Designing an antibody Fv against a WbuC family cupin fold metalloprotein

The target is a WbuC family cupin fold metalloprotein from Prevotella denticola.

Target sequence: MNPCQSLLNVLESGTIVPIHRHTHTAETYILLRGKFRMFFYNDNKDIAEEEVLDVNEGNYGTHIPIGVWHSMEVRGTLLFSK

Starting Fv, numbered sequentially along each chain: VH: EVQLQQSGAELVKPGASVKLSCTASGFTITDSKMHWVKQRPEQGLEWIGRIDPVLGLTKYDPKFQGKATITADTSSNTAYLQLSSLTSEDTAVYYCARGIMLDYWGQGTTLTVSS VL: DIVLTQSQKFMSTSVGDRVSVTCKASQNIGSILAWYQQKPGQSPKALIYSASTRASGVPDRFTGSGSGTDFTLTISNVQSEDLAEYFCQQQKEYPRTFGGGTKLEIK

Co-folded model of the target and the binder:
């Protein structure tokens, strides 16, 4: 398991992060407010899973493993660490 | 080689609780979500829930809310399914599987609830 | 909850045939649908994900198609080892529901 970066990063509402992956790091996303949609893709870059985070429902975070293709739509304030 | 090794068959009495285990090898459970699925003859596959082992966050099918508790222990690379207040309806084979796409499944654990 | 309906619970076919297993979703799920094979006495095994992408090691005779609400798993040149129950599953929303299954018998 690769360690996460020590830096804290912020994504603001309205951010769209296109499909990508990280081959050497994992990421943990924590939603402070609002909603957040994460899309996971298979190795052919076809969508395979959708994850909706909503702080008001207690589903406030997700971990993205090394090498997993993903994209996201931010409708809140999102913190993440690599 | 990726493997999910589940605990052995259980024979338990109604009203008891049971805790089933699913130990991963060939990957660390922090690299996935861990899912549990129930199968009864003629009922097919029923998704129970999943856990994010890094964050400890769970999601359950409402049918299993209050019945099932999913936990994970990253130090032992093991996911758990606890079932409470057992009845004959809980007699089934239980599978663990890793996400995102449920690409690897354990061998299943047979639970029999009998008085 | 998204309901997945596999309208045929039981199908019978012969070696060499082509057979199609259907799965209908109660609402649009795009292409976020997987197919699993469960042979007698075994745990489920992934066949198809994202409606049409074969999982690793799955023979070319298994193809998935469809999007939206209507999905099909097609098995061409059926082999005796294809005797199994086939399930669809959606991963568009929670709970991650399964179809009721289709048992395929080989004559």

All structures and effects described here are computed, and none was measured in an experiment.

The first design combines heavy-chain L57Y with light-chain S50G. The leucine rests against target Y60 and G61, while the serine hydrogen-bonds to target N42 and the backbone of D46 and I47. The pair is predicted to diminish binding sharply, so the starting Fv remains the current lead. No reliable bound structure emerges, leaving added bulk and lost hydrogen bonds both as possible causes.

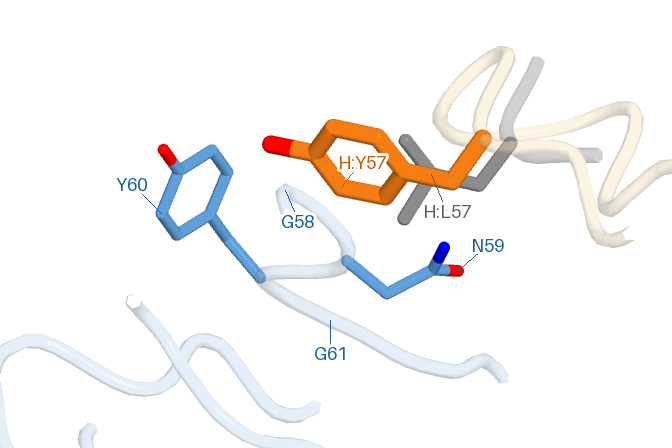
Heavy-chain L57Y near target Y60 and G61, with the old side chain gray, the new one orange and target residues blue. Here and below, any dashes link polar atoms that lie close in one sampled model; a bond that most other predictions lack is treated as absent in the text.

Next come heavy-chain G56L, at a position with no stable target contact, and light-chain I32V, which shortens a side chain lying against target I47, A48 and E49. Predicted binding is essentially unchanged, and neither is kept. The leucine finds no partner, and the valine still reaches I47 and E49, which may be enough.

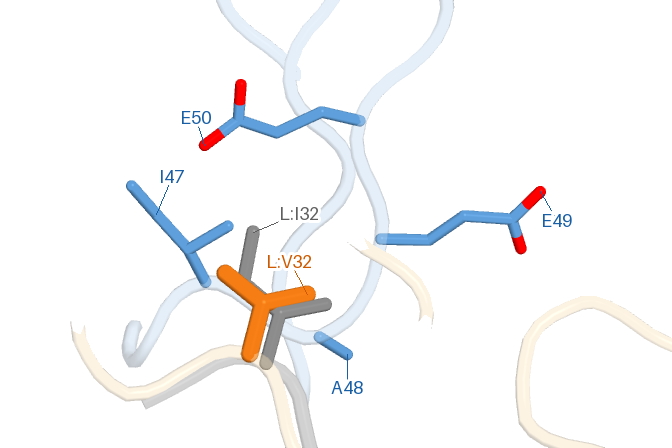
Light-chain I32V beside target I47, A48, E49 and E50.

Heavy-chain I100F alters a CDR-H3 residue that contacts target F40, E49 and V68. With it comes light-chain Y49R, at a framework position that grazes target N42. This design is predicted to boost binding and becomes the current lead. The phenylalanine meets target F40, P65 and V68, while the arginine makes no lasting contact. An aromatic ring plausibly suits this nonpolar patch, though the two changes are not tested apart.

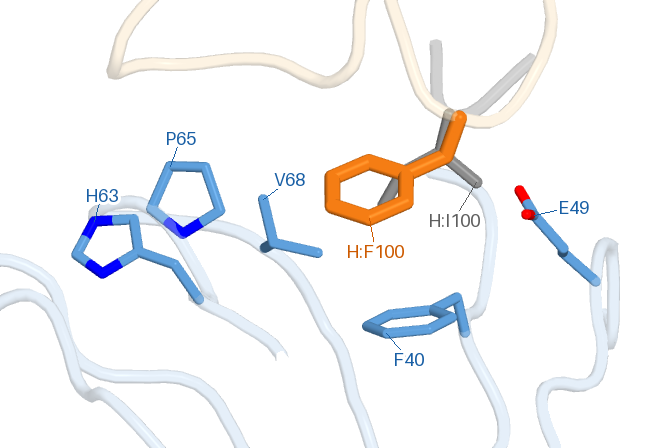
Heavy-chain I100F among target F40, E49, H63, P65 and V68.

Heavy-chain V54A and L57I alter residues touching target H63 and Y60/G61, respectively, while light-chain S50G removes the hydroxyl from the serine beside target N42. Together they are predicted to diminish binding, and the current lead stands. Both heavy-chain positions keep their partners, but the glycine only brushes the target loop. The serine's lost hydrogen bonds are the likeliest cost.

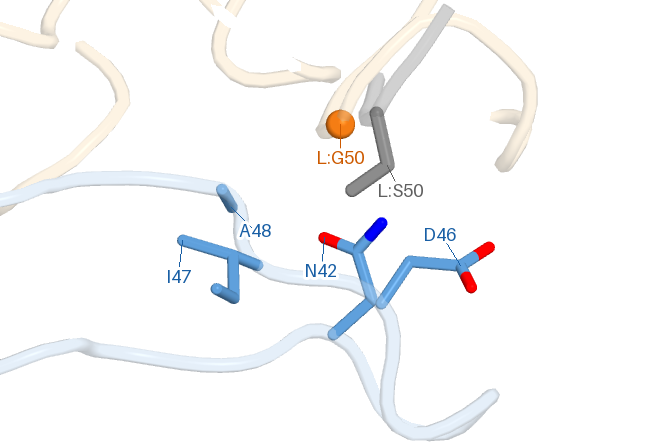
Light-chain S50G beside target N42, D46, I47 and A48.

The next design joins light-chain S50G to heavy-chain D52H and light-chain R96Y. The aspartate hydrogen-bonds to the backbone of target H63, and the arginine pairs with target E49 and bonds to the E50 backbone. A large drop in binding is predicted, and the design is set aside. The tyrosine preserves hydrogen bonds but cannot form a salt bridge. The histidine turns to target E51 and T62, and heavy-chain K33 trades its bonds to target T62 and H63 for a salt bridge with E49. The new polar contacts apparently cannot replace the old.

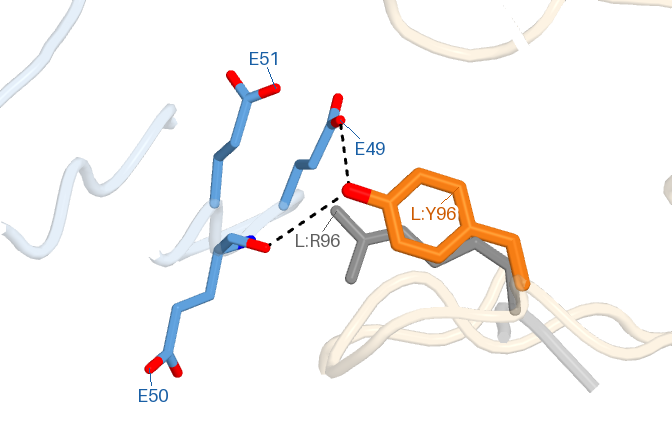
Light-chain R96Y facing target E49, E50 and E51.

Heavy-chain F100Y adds a hydroxyl to the ring beside target F40, P65 and V68. Light-chain S50H and R96G replace the partners of target N42 and E49. The combination is predicted to diminish binding greatly and is dropped. The model finds no dependable pose, but removing a positive charge from beside three glutamates is a plausible contributor.

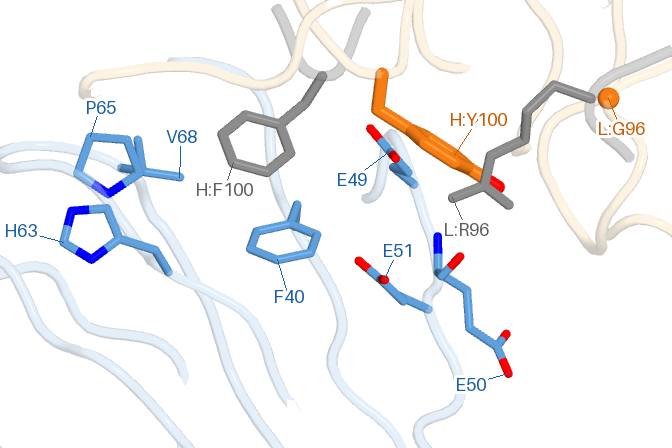
Heavy-chain F100Y and light-chain R96G, overlaid on the earlier design's pose, with target F40, E49, E51 and P65 among the residues shown.

Light-chain S50Y, Q91F and R96Y introduce three aromatic rings. The serine binds the target's N42 loop, while the glutamine and arginine both touch target E49 and bond to the E50 backbone. Predicted binding falls steeply, leaving the current lead in place. No convincing complex forms, perhaps through crowding combined with the lost charge.

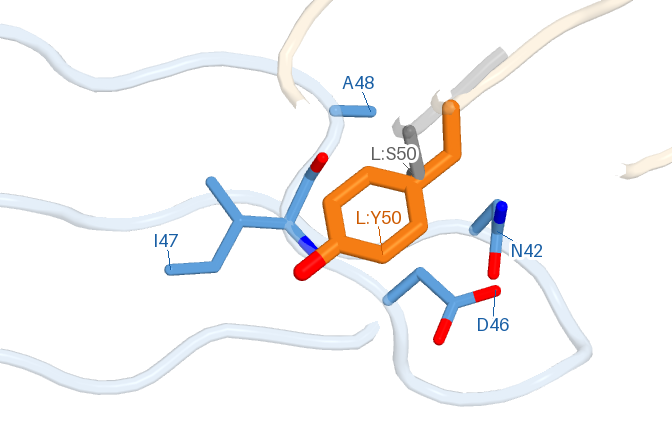
Light-chain S50Y beside target N42, D46, I47 and A48.

Heavy-chain K33S shortens the lysine that hydrogen-bonds to target T62 and the H63 backbone, and light-chain R96S shortens the arginine paired with target E49. These changes are predicted to diminish binding severely and are discarded. The bound arrangement is uncertain, but serines probably lack both the reach and the charge this acidic surface favors.

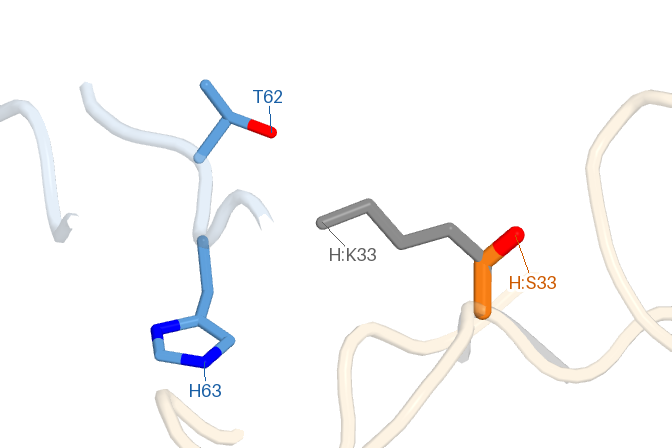
Heavy-chain K33S, overlaid on the earlier design's pose, near target T62 and H63.

Heavy-chain K59Y replaces a lysine lying against target N59. It comes with light-chain Q91L, next to target E49 and E50, and light-chain E93D, at a position without a steady partner. The trio is predicted to boost binding, making this the current lead. The tyrosine keeps the N59 contact and adds a hydrogen bond to target E57. The leucine retains the bond to E50, which runs between backbones and needs no polar side chain, and the aspartate grazes target V52. The added hydrogen bond may help, but no change is isolated.

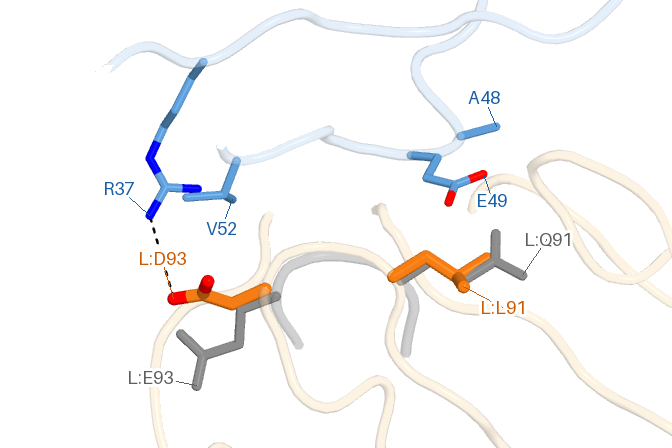
Light-chain Q91L and E93D with target R37, A48, E49 and V52.

Heavy-chain D31S alters a residue that brushes target P65. Light-chain I32V again trims the side chain against target I47, A48 and E49, and light-chain R49Y restores the starting tyrosine in place of an arginine with no firm contact. A large boost in binding is predicted, and all three enter the current lead. The valine touches target I47, E49 and E50, the other two positions still engage little or not at all, and light-chain S50 lets go of target D46. These contacts do not explain the gain, especially as I32V appeared earlier in a neutral design.

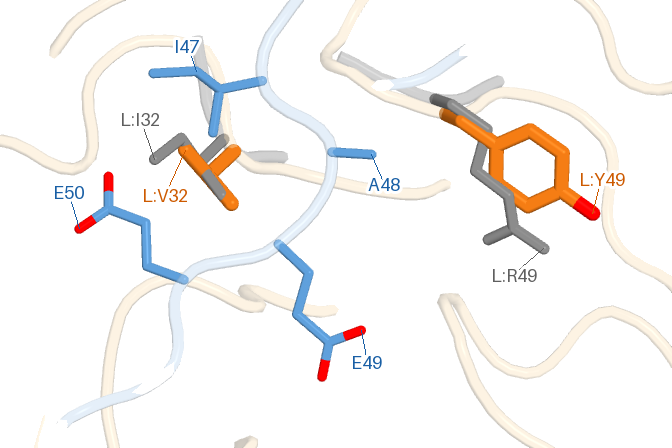
Light-chain I32V and R49Y, shown with target I47, A48, E49 and E50.

Heavy-chain K33N and M101Q replace the residues contacting target T62/H63 and A48, respectively, while light-chain R96Y replaces the partner of target E49. This set is predicted to diminish binding heavily and is not adopted. It yields no trustworthy pose. As with the earlier serine pair, two positive charges disappear, a likely handicap here.

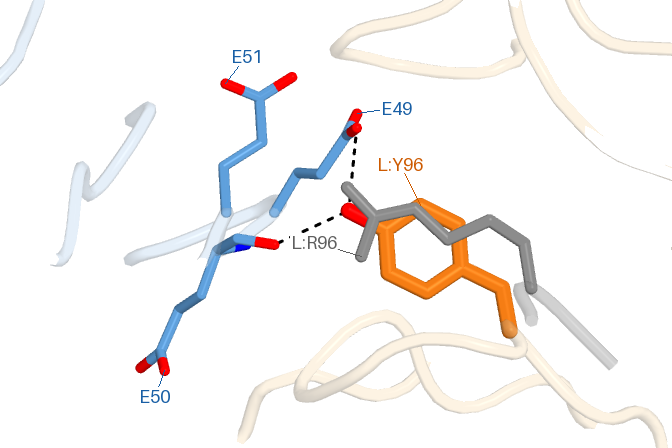
Light-chain R96Y alongside target E49, E50 and E51.

Heavy-chain S32R enlarges a residue just touching target P65, and light-chain Y94F removes a hydroxyl bonded to target E51. Binding is predicted to be much weaker, so the current lead holds. The arginine gains nothing, and the phenylalanine touches E51 without a hydrogen bond. Heavy-chain R50 and Y59 also lose their bonds to target N59 and E57, suggesting a wider disturbance of the polar network.

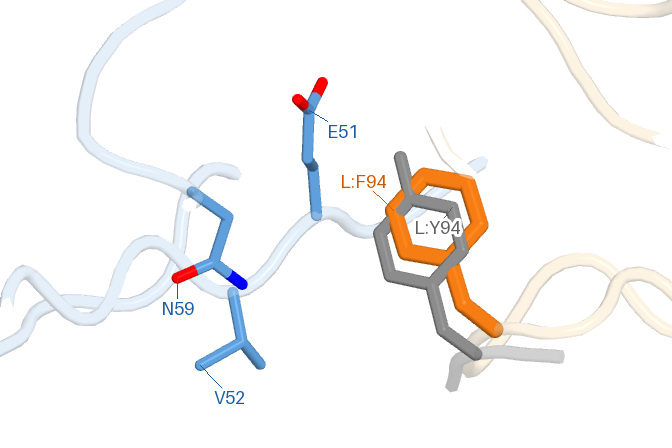
Light-chain Y94F near target E51, V52 and N59.

Heavy-chain R50K changes the arginine bound to target E51 and N59, heavy-chain L57F enlarges the leucine on target N59, Y60 and G61, and light-chain L91N puts an amide against target E49. The design is predicted to diminish binding substantially and is rejected. The lysine and asparagine keep their predecessors' contacts, while the phenylalanine swaps N59 for target I30. Heavy-chain L55 loses I30, and heavy-chain Y59 loses its bond to target E57. The larger ring may displace its neighbors, though that is not established.

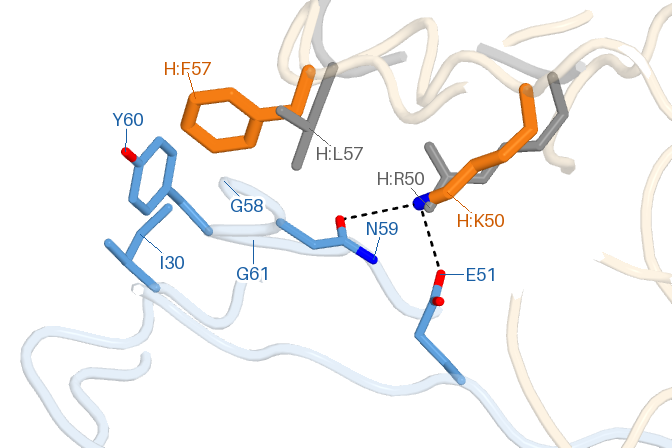
Heavy-chain L57F and R50K with target I30, E51, N59, Y60 and G61.

Heavy-chain R50N, Y59N and F100Y alter the partners of target E51/N59, E57/N59 and F40/P65, respectively. The predicted loss of binding is large, and none is carried forward. Heavy-chain N50 has no stable contact, and heavy-chain N59 bonds to target N59 but misses E57. The new tyrosine bonds to the target H63 backbone, while heavy-chain K33 leaves target T62 and H63 for E51. The asparagines are probably too short to maintain the original network.

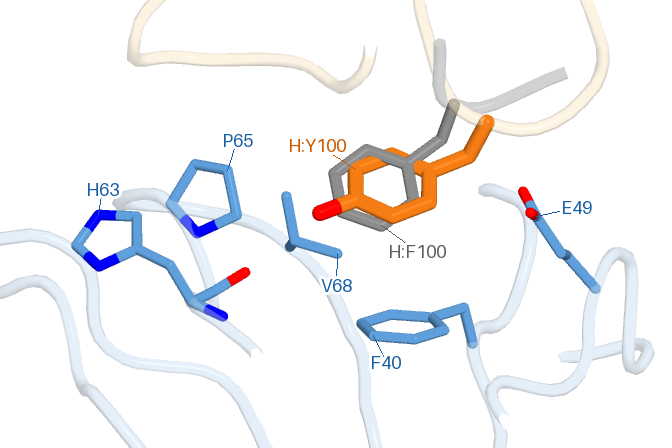
Heavy-chain F100Y with target F40, E49, H63, P65 and V68.

Light-chain S50T, L91Y and Y94N change residues that hydrogen-bond to target N42/I47, E50 and E51, respectively. They are predicted to diminish binding strongly, and the current lead is retained. With no credible pose, the cause is unclear, though every replacement tried for this serine appears in a design with weaker predicted binding.

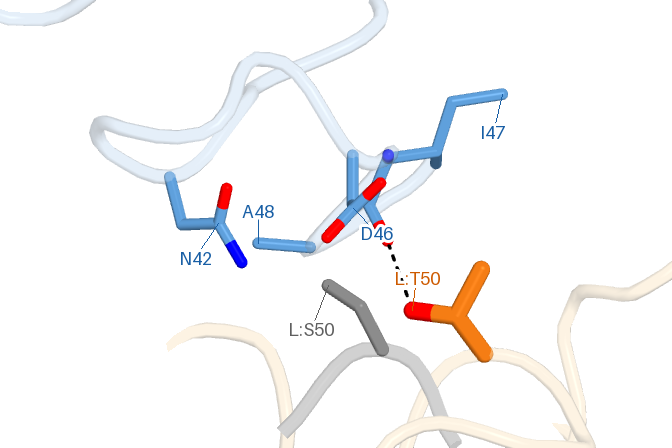
Light-chain S50T next to target N42, D46, I47 and A48.

Heavy-chain D52N and light-chain D93T neutralize two aspartates. The first bonds to the target H63 backbone, and the second, in the current lead, forms a salt bridge with target R37. Predicted binding drops sharply, and both aspartates stay. Each interaction disappears, and heavy-chain K33 shifts from target T62 and H63 to E49 and E51. It also left those partners in the D52H design, suggesting that heavy-chain D52 helps hold the lysine in position.

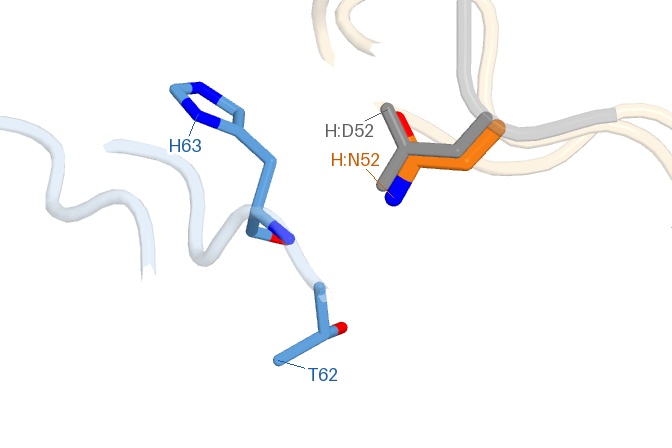
Heavy-chain D52N near target T62 and H63.

Heavy-chain V54T adds polarity against target H63, while light-chain V32H puts a ring where valine meets target I47, E49 and E50. The pair is predicted to diminish binding markedly and is not kept. No well-defined complex results, so a preference for compact nonpolar residues at these sites is only an inference.

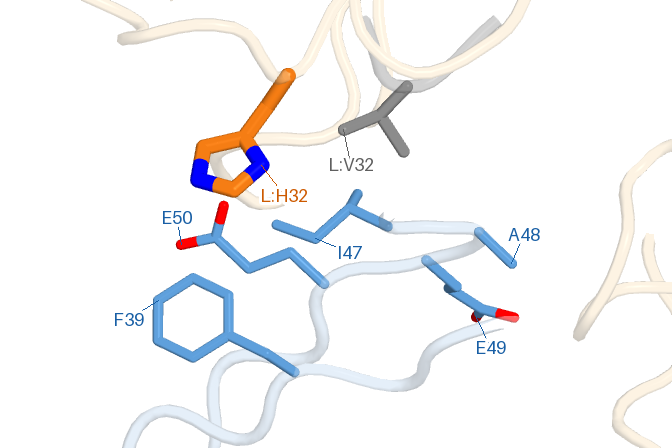
Light-chain V32H with target F39, I47, A48, E49 and E50.

The best design overall carries heavy-chain D31S, K59Y and I100F with light-chain I32V, Q91L and E93D. Its interface is modelled with confidence, and it is predicted to bind far better than the starting Fv.

Final sequence: VH: EVQLQQSGAELVKPGASVKLSCTASGFTITSSKMHWVKQRPEQGLEWIGRIDPVLGLTYYDPKFQGKATITADTSSNTAYLQLSSLTSEDTAVYYCARGFMLDYWGQGTTLTVSS VL: DIVLTQSQKFMSTSVGDRVSVTCKASQNIGSVLAWYQQKPGQSPKALIYSASTRASGVPDRFTGSGSGTDFTLTISNVQSEDLAEYFCQQLKDYPRTFGGGTKLEIK

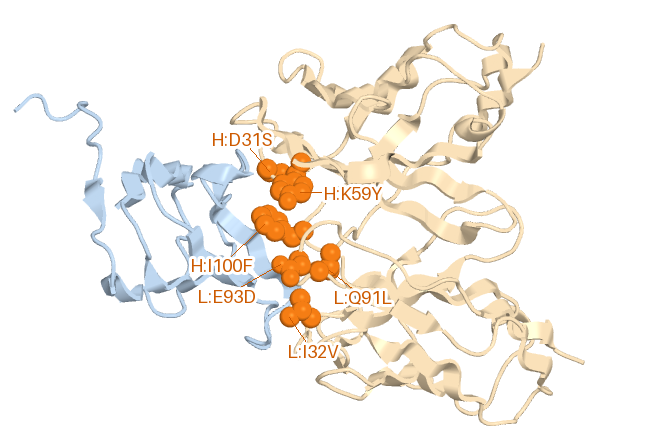
The whole final complex, with the target pale blue, the binder pale orange and side chains that differ from the start as orange spheres.

The predictions favor a binder that meets the target's acidic E49–E51 strand with long, positive side chains and hydrogen-bond donors: light-chain R96, K92 and Y94, and heavy-chain R50. They favor heavy-chain K33 and D52 together at target T62 and H63, a small hydroxyl at light-chain 50 for the target's N42 loop, and an aspartate at light-chain 93 for target R37. Elsewhere, the preferred design places phenylalanine at heavy-chain 100 against target F40 and P65, and tyrosine at heavy-chain 59 within reach of target E57. Aliphatic residues at heavy-chain 54, 55 and 57 and light-chain 32 and 91 supply further packing.

Because the changes came in groups, these preferences remain inferences. The predictions argue against removing the central charges, dropping the hydroxyls of light-chain S50 or Y94, and putting rings at heavy-chain 57 or light-chain 32, 50 and 91.